# Reading a nanobody interface on a DUF3489 protein

The target is a DUF3489 domain-containing protein from Erythrobacteraceae, possibly just one domain of it. Its site consists of neighbouring β-strands and the edge of a helix.

Target sequence: MTKTKEKKLNSSKANAKRKTKASIVEGLLAREDGASLDAIGKSTGWQTHSSRAFLTGLRKKGCELVRYKDGQGASIYKLTSRNVDEGTS

Starting nanobody: DVQLVESGGGLVQAGGSLRVSCAASGRTSSIIVMGWFRQAPGKEREFVAAIIWSIGITYYADSVKGRFTISRDSAKNTVYLQMNSLKPEDTAVYYCAAAGPYGIPEVDDESDYDYWGQGTQVTVSS

Predicted starting complex, target first:
């Protein structure tokens, strides 16, 4: 029962030091293991369709992505290059 | 466009090793994934291995893990498949394939690969 204002402050976007949800997801995708849609949703609170739209947006901005299926059949997405849009976030 | 040329296929005894190569030419800067697929007589083409060109991460079908190794030589725009501990079940035509940046290609799905070689025969005798 830790209804803490610290959690609210961590999720609030008023401070310049806080990472955006987009930045968090890009970090997950850049890891060697990549990220599933479930992992993206857990990190952001996004519904699955919003997570998919975000990935499409990255590709349209010129990022390179690949995907593969893990042993349970879930798609894992990997950011492989961040070529074109330097202001992406 | 991209052209892919396989080489190095042949006949080898079970338990042996063989290395096949795939040289890419043309607009190779658009390639983000290179992979190997194989097709045995009367069977559908299946994924073998892939490598992400920019970062060198590799993926393998379960049937070949621990026996096959995909690698690249960026200076030569060439990918290799080292096949060890070969079995008669590995007999197939081996195809090199490449995927460009069109969408988010799934590395083990042949329909996401845009460019294909003509194939090289690998025959493993028992």
């Amino acid at each position: 029962m830790t209804k803490t204002k610290e959690k609210k402050l961590n999720s609030s976007k008023a401070n310049a030091k806080r990472k955006t949800k987009a930045s968090i997801v890009e970090g997950l995708l850049a890891r060697e293991d990549g990220a599933s849609l479930d992992a993206i949703g857990k990190s952001t609170g996004w519904q699955t369709h919003s997570s998919r739209a975000f990935l499409t947006g990255l590709r349209k901005k010129g990022c390179e992505l690949v995907r593969y299926k893990d042993g349970q059949g879930a798609s894992i997405y990997k950011l492989t290059s961040r070529n074109v849009d330097e202001g992406t976030s | 466009d991209v052209q892919l040329v396989e080489s190095g296929g042949g006949l080898v005894q079970a338990g042996g090793s063989l290395r096949v190569s795939c040289a890419a030419s043309g607009r190779t800067s658009s390639i983000i994934v290179m992979g190997w697929f194989r097709q045995a007589p009367g069977k559908e083409r299946e994924f073998v291995a892939a490598i992400i060109w920019s970062i060198g991460i590799t993926y393998y079908a379960d049937s070949v893990k621990g026996r096959f190794t995909i690698s690249r030589d960026s200076a030569k725009n060439t990918v290799y498949l080292q096949m060890n501990s070969l079995k008669p079940e590995d007999t197939a035509v081996y195809y090199c394939a490449a995927a460009g940046p069109y969408g988010i290609p799934e590395v083990d799905d042949e329909s996401d690969y845009d460019y294909w070689g003509q194939g090289t025969q690998v025959t493993v005798s028992s």

Numbering runs sequentially along each chain, without an antibody scheme. Every structure and effect here comes from comparing computed models, and none from measurement.

At the start, the binder's CDR3 loop pairs its backbone with target R67, while CDR1 and CDR2 reach target E64, V66, Y68 and T80. All changes are made in the binder, and each mutant is compared with the best design so far, the incumbent.

## 1. E106Y

Binder E106 forms salt bridges with target R67 and K69. Does E106Y do anything to predicted binding?

Result: Yes, it strengthens it, and the mutant becomes the incumbent. The tyrosine lies against target R67, Y68, K69 and S75, and hydrogen-bonds to S75. This broader fit probably outweighs the lost salt bridges, including one between binder D112 and target R67.

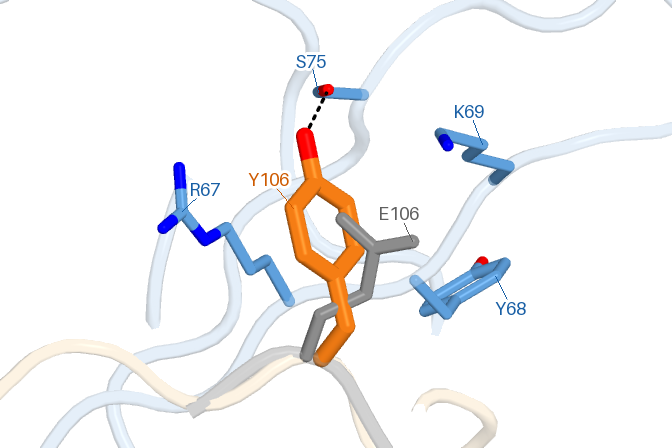
E106Y beside target R67, Y68, K69 and S75, with the old side chain gray, the new one orange and the target blue. Throughout, dashed lines are the polar contacts of just the one model drawn; the description keeps to bonds found in a majority of the models.

## 2. I104L

Binder I104 nestles among target L65, V66, R67 and Y77. Is the I104L mutant predicted to retain less affinity than the incumbent?

Result: Yes, far less, and no reliable bound arrangement emerges. Leucine is equally hydrophobic but branches farther from the backbone, so shape seems to matter here.

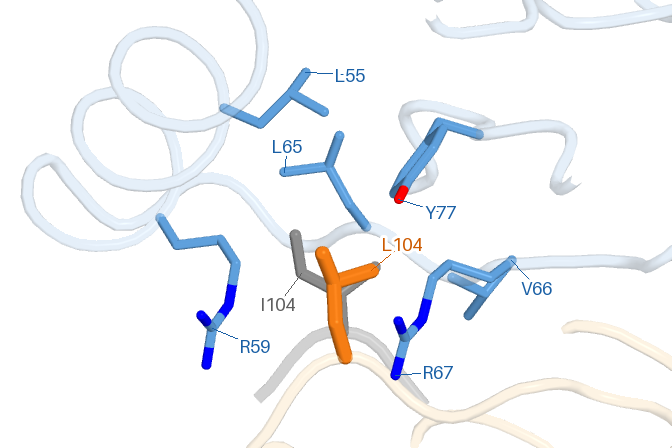
I104L with target L55, R59, L65, V66, R67 and Y77.

## 3. I32V, I52L and Y106R

Binder I32 touches target E64, binder I52 meets target V66 and T80, and binder Y106 covers target R67, Y68, K69 and S75. Do I32V, I52L and Y106R tighten or loosen the modelled complex?

Result: They loosen it greatly. The two aliphatic replacements keep their partners, but the arginine brings positive charge close to target R67 and K69. Repulsion is a plausible cause, though no change is isolated.

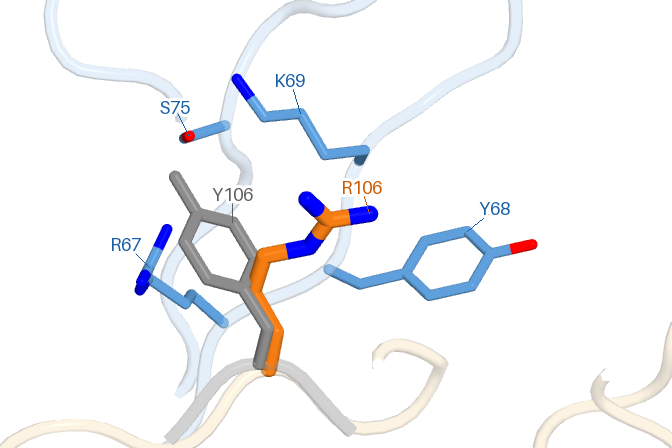
Y106R with target R67, Y68, K69 and S75.

## 4. I32L

Binder I32, in CDR1, rests against target E64. Does I32L affect predicted binding at all?

Result: Not really, and the incumbent stays. Leucine keeps target E64 and also reaches V66, to no evident benefit. This position seems to accept either isomer.

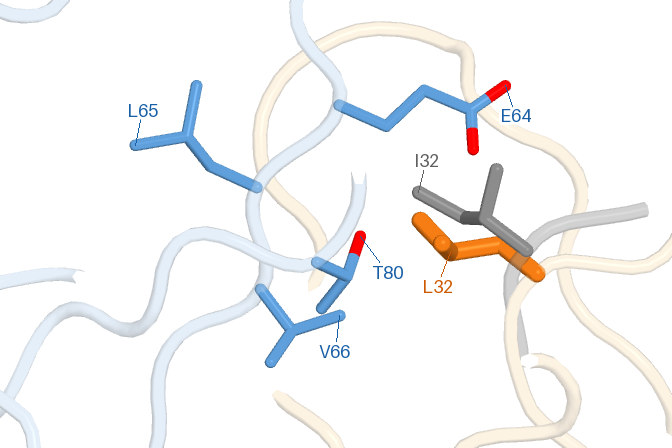
I32L with target E64, L65, V66 and T80.

## 5. Y106N and S111D

Binder Y106 spans target R67 to K69 and bonds to S75, while binder S111 has no lasting partner. With Y106N and S111D, is less affinity expected?

Result: Yes, less. The asparagine touches only target R67, and the aspartate remains unengaged. Losing the ring's coverage is the likelier explanation.

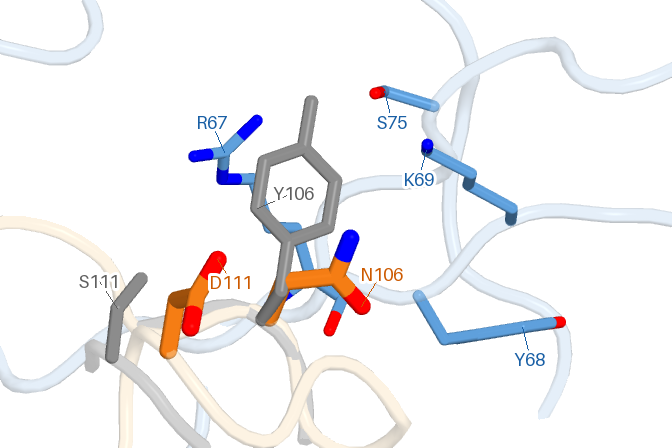
Y106N and S111D with target R67, Y68, K69 and S75.

## 6. I52V and Y102R

Binder I52 sits against target V66 and T80, and binder Y102 grazes target R59. In the model, do I52V and Y102R tighten or loosen the complex?

Result: They tighten it, and both carry forward. The valine keeps the same partners, and the arginine finds no consistent one. New hydrogen bonds join binder S54 to target E64 and binder D108 to the backbone of target K69. The loops may settle better, but neither change can take the credit alone.

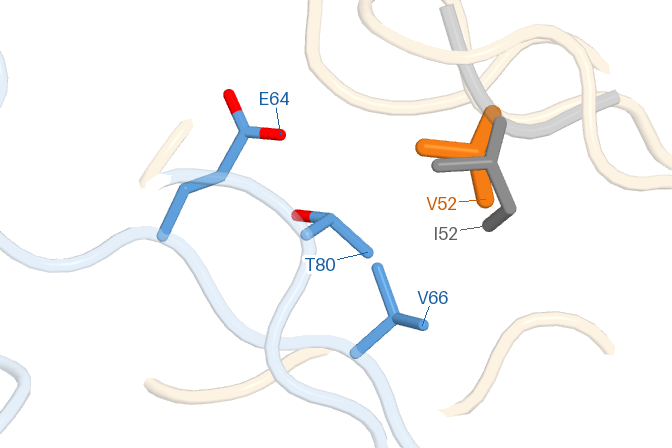
I52V with target E64, V66 and T80.

## 7. S54L and I55V

Binder S54 hydrogen-bonds to target E64 and the backbone of T80, and binder I55 leans on target T80. Do S54L and I55V alter predicted binding?

Result: Yes, they weaken it. The valine still meets target T80, but the leucine only brushes E64 and S81. Its side chain cannot form hydrogen bonds, which probably suits this polar spot poorly.

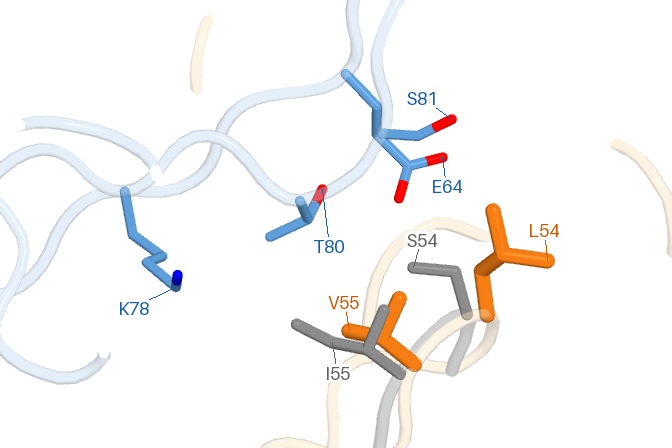
S54L and I55V with target E64, K78, T80 and S81.

## 8. S54L, G103D and I104L

Binder S54 bonds to target E64 and T80, binder G103 skims target R59, and binder I104 now reaches target L55 as well. Does a mutant with S54L, G103D and I104L retain less predicted affinity?

Result: Yes, much less, and the model cannot place it confidently. I104L has already done this alone, so we learn little about G103D.

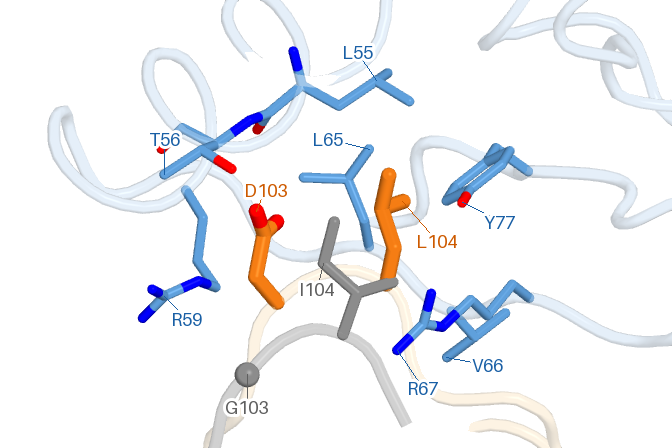
I104L and G103D laid onto the incumbent's pose, with target L55, T56, R59, L65, V66, R67 and Y77.

## 9. I32D

Binder I32 still lies against target E64. Does I32D tighten or loosen the computed complex?

Result: It loosens it sharply, leaving no dependable pose. Aspartate would remove hydrophobic surface and set one negative charge beside another, and either could be responsible.

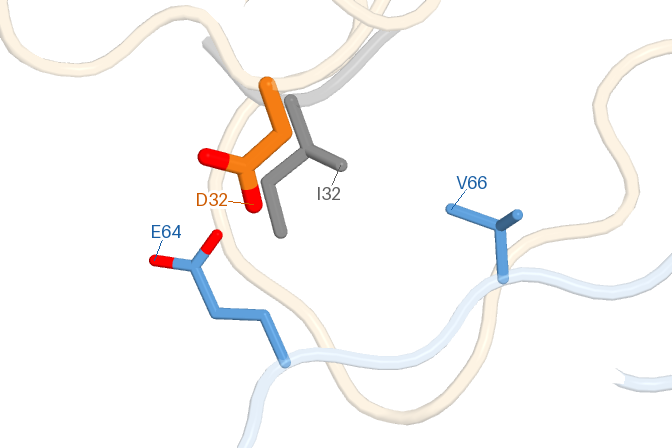
I32D with target E64 and V66.

## 10. I57L, Y106L and V107I

Binder I57 touches target E32, binder Y106 holds its patch beside target S75, and binder V107 meets target V66 and pairs backbones with R67. Do I57L, Y106L and V107I make any difference to predicted binding?

Result: Yes, they weaken it. Binder L57 meets target K78 instead, and binder I107 keeps the valine's contacts. Binder L106 covers target R67 to K69 but misses S75, while binder D108 loses target Y68 and K69. These losses suggest that hydrophobic bulk cannot replace tyrosine, although three changes share the result.

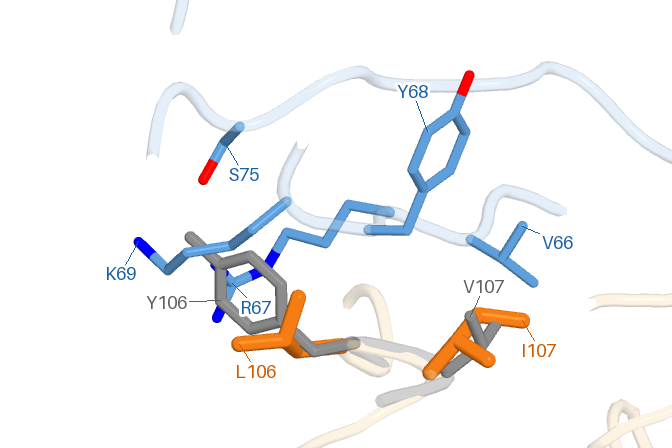
Y106L and V107I with target V66, R67, Y68, K69 and S75.

## 11. I32N, G103R and Y106N

Binder I32 contacts target E64, binder G103 lies near target R59, and binder Y106 stretches from target R67 to S75. Do I32N, G103R and Y106N leave less predicted affinity?

Result: Yes, far less. Binder N32 hydrogen-bonds to target T80 and the L65 backbone, but binder R103 makes only glancing contact and N106 keeps just target R67. The bonds from binder S54 to target E64 and binder D108 to target K69 also vanish. The new bonds apparently cannot repay these losses.

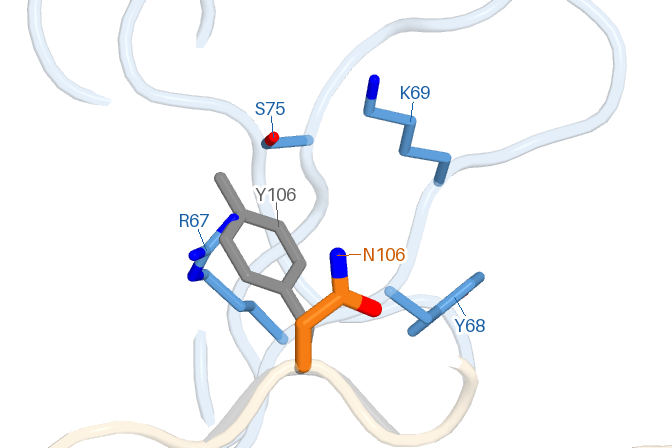
Y106N with target R67, Y68, K69 and S75.

## 12. S54K, G103K and Y106D

Binder S54 bonds to target E64 and T80, binder G103 grazes target R59, and binder Y106 covers target R67 to K69 and S75. Do S54K, G103K and Y106D tighten or loosen the modelled complex?

Result: Neither; it is about unchanged, and the incumbent stays. Binder K54 forms a salt bridge with target E64, and binder D106 forms them with target R67 and K69. Binder K103 merely skims target R59, though its neighbours engage that residue. Gains may be cancelling losses, since the ring is gone, along with backbone bonds from binder I104 to target R67 and binder D108 to target K69.

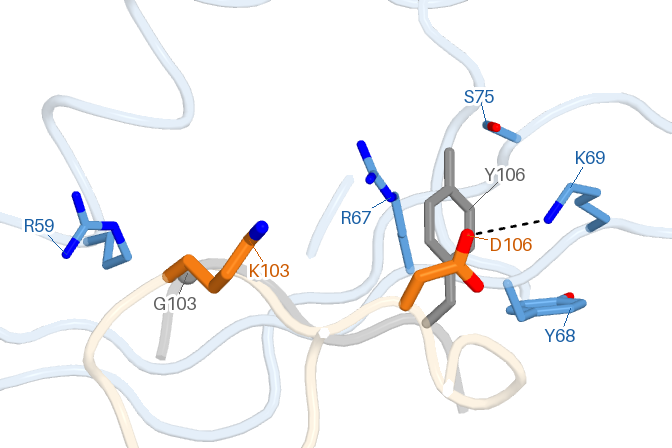
Y106D and G103K with target R59, R67, Y68, K69 and S75.

## 13. S29R and P105E

Binder S29 has faint contact with target S89, and binder P105 shares a backbone hydrogen bond with target R67. Do S29R and P105E do anything to predicted binding?

Result: Yes, they weaken it severely, and no convincing complex forms. Proline may hold CDR3 in shape for strand pairing, but S29R could also contribute.

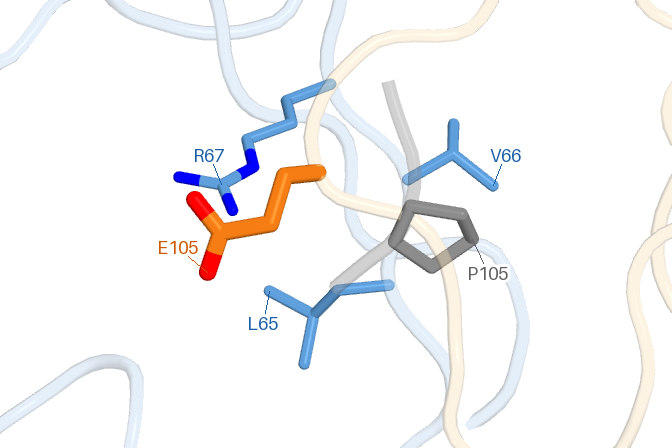
P105E laid onto the incumbent's pose, with target L65, V66 and R67.

## 14. I55L, P105Y and Y106D

Binder I55 touches target T80, while binder P105 and Y106 run along target R67 and its neighbours. Is the mutant with I55L, P105Y and Y106D expected to retain less affinity?

Result: Yes, much less, and its placement is uncertain. Y106D was tolerated in other company, so suspicion falls again on losing the proline, without clearing I55L.

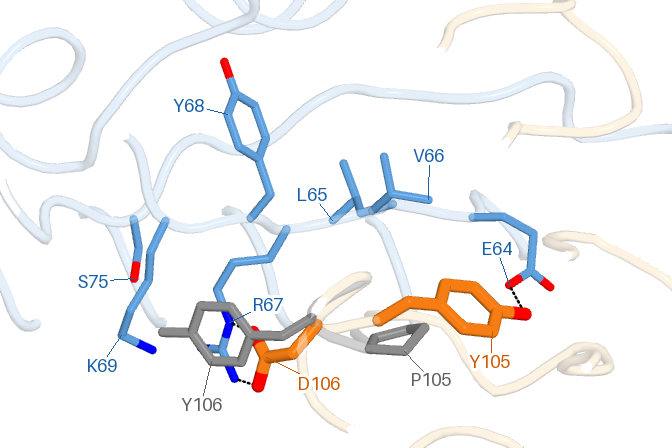
P105Y and Y106D with target E64, L65, V66, R67, Y68, K69 and S75.

## 15. S54K, G103T and D108E

Binder S54 bonds to target E64 and T80, binder G103 brushes target R59, and binder D108 meets target Y68 and the K69 backbone. In the model, do S54K, G103T and D108E tighten or loosen the complex?

Result: They tighten it, and all three carry forward. Binder K54 forms a salt bridge with target E64, binder E108 keeps the aspartate's contacts, and binder T103 stays peripheral. Target R59 gains hydrogen bonds to the backbones of binder P101 and R102, plus contact with binder I104. Mutant 12 made similar gains, but here the tyrosine and backbone bonds survive, which may explain the difference.

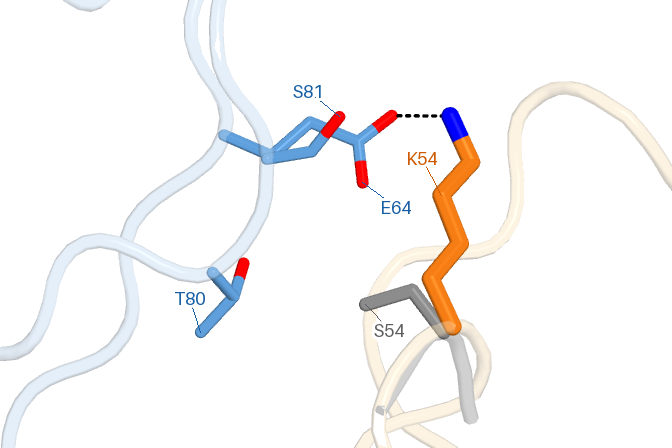
S54K with target E64, T80 and S81.

## 16. Y59E

Binder Y59, in CDR2, lies against target Y68. Does Y59E affect predicted binding?

Result: Yes, it weakens it greatly. The glutamate hardly reaches target Y68, and binder E108 loses both target Y68 and K69. The ring probably supports this whole edge of the interface.

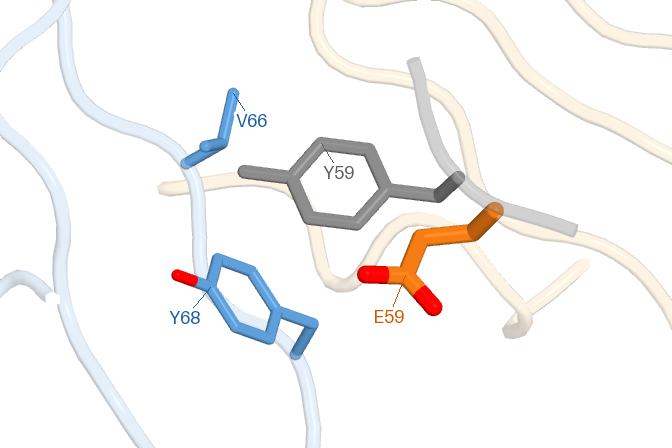
Y59E with target V66 and Y68.

## 17. I104L

Binder I104 now contacts target L55, R59, L65, V66, R67 and Y77. In this setting, does I104L retain less predicted affinity than the incumbent?

Result: Yes, far less. This time a pose holds, and of those partners the leucine loses only target L55. That hints at a poorer fit, though the contacts hardly explain so large a drop.

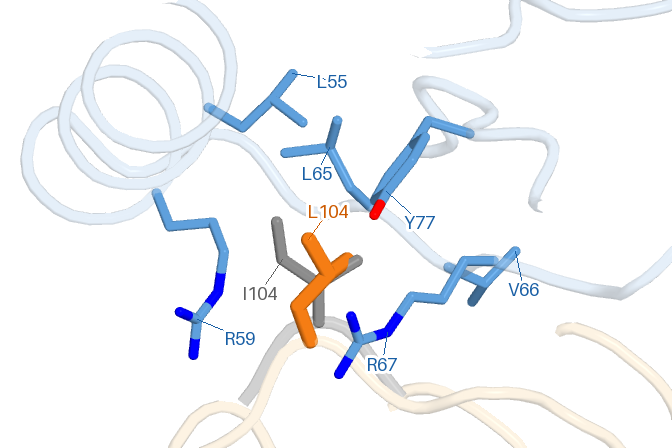
I104L with target L55, R59, L65, V66, R67 and Y77.

## What this target wants

The best design is mutant 15, carrying I52V, S54K, Y102R, G103T, E106Y and D108E. It is predicted to bind far better than the start, through a confidently modelled interface.

Final sequence: DVQLVESGGGLVQAGGSLRVSCAASGRTSSIIVMGWFRQAPGKEREFVAAIVWKIGITYYADSVKGRFTISRDSAKNTVYLQMNSLKPEDTAVYYCAAAGPRTIPYVEDESDYDYWGQGTQVTVSS

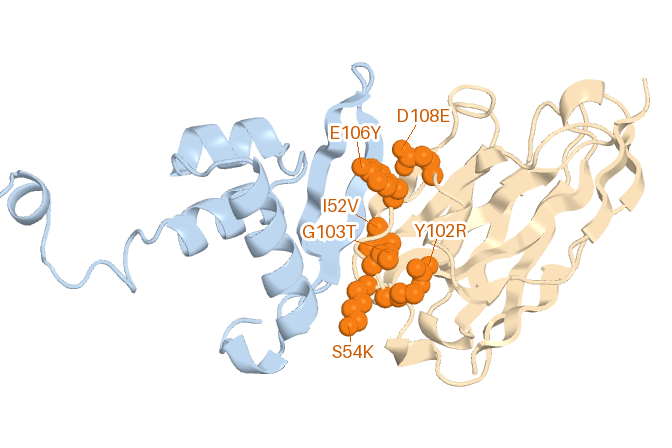
The final complex, with the target pale blue, the binder pale orange and side chains that differ from the start as orange spheres.

The predictions favor a CDR3 that pairs its backbone with target R67 and also engages R59. Within that loop, they prefer isoleucine at binder 104, tyrosine at 106 reaching target S75 and, less certainly, proline at 105. Around it, they favor tyrosine at binder 59 against target Y68, isoleucine or leucine at binder 32, and compact hydrophobic side chains at binder 52 and 55 against target T80. Binder 54 appears to suit a partner for target E64, such as lysine, and an acid at binder 108 accompanies both later gains.

The clearest changes to avoid are I104L, I32D and Y59E, each predicted to be very costly alone. Evidence from combined changes also argues against replacing binder P105, putting leucine at binder 54, or bringing positive charge at binder 106 up to target R67 and K69.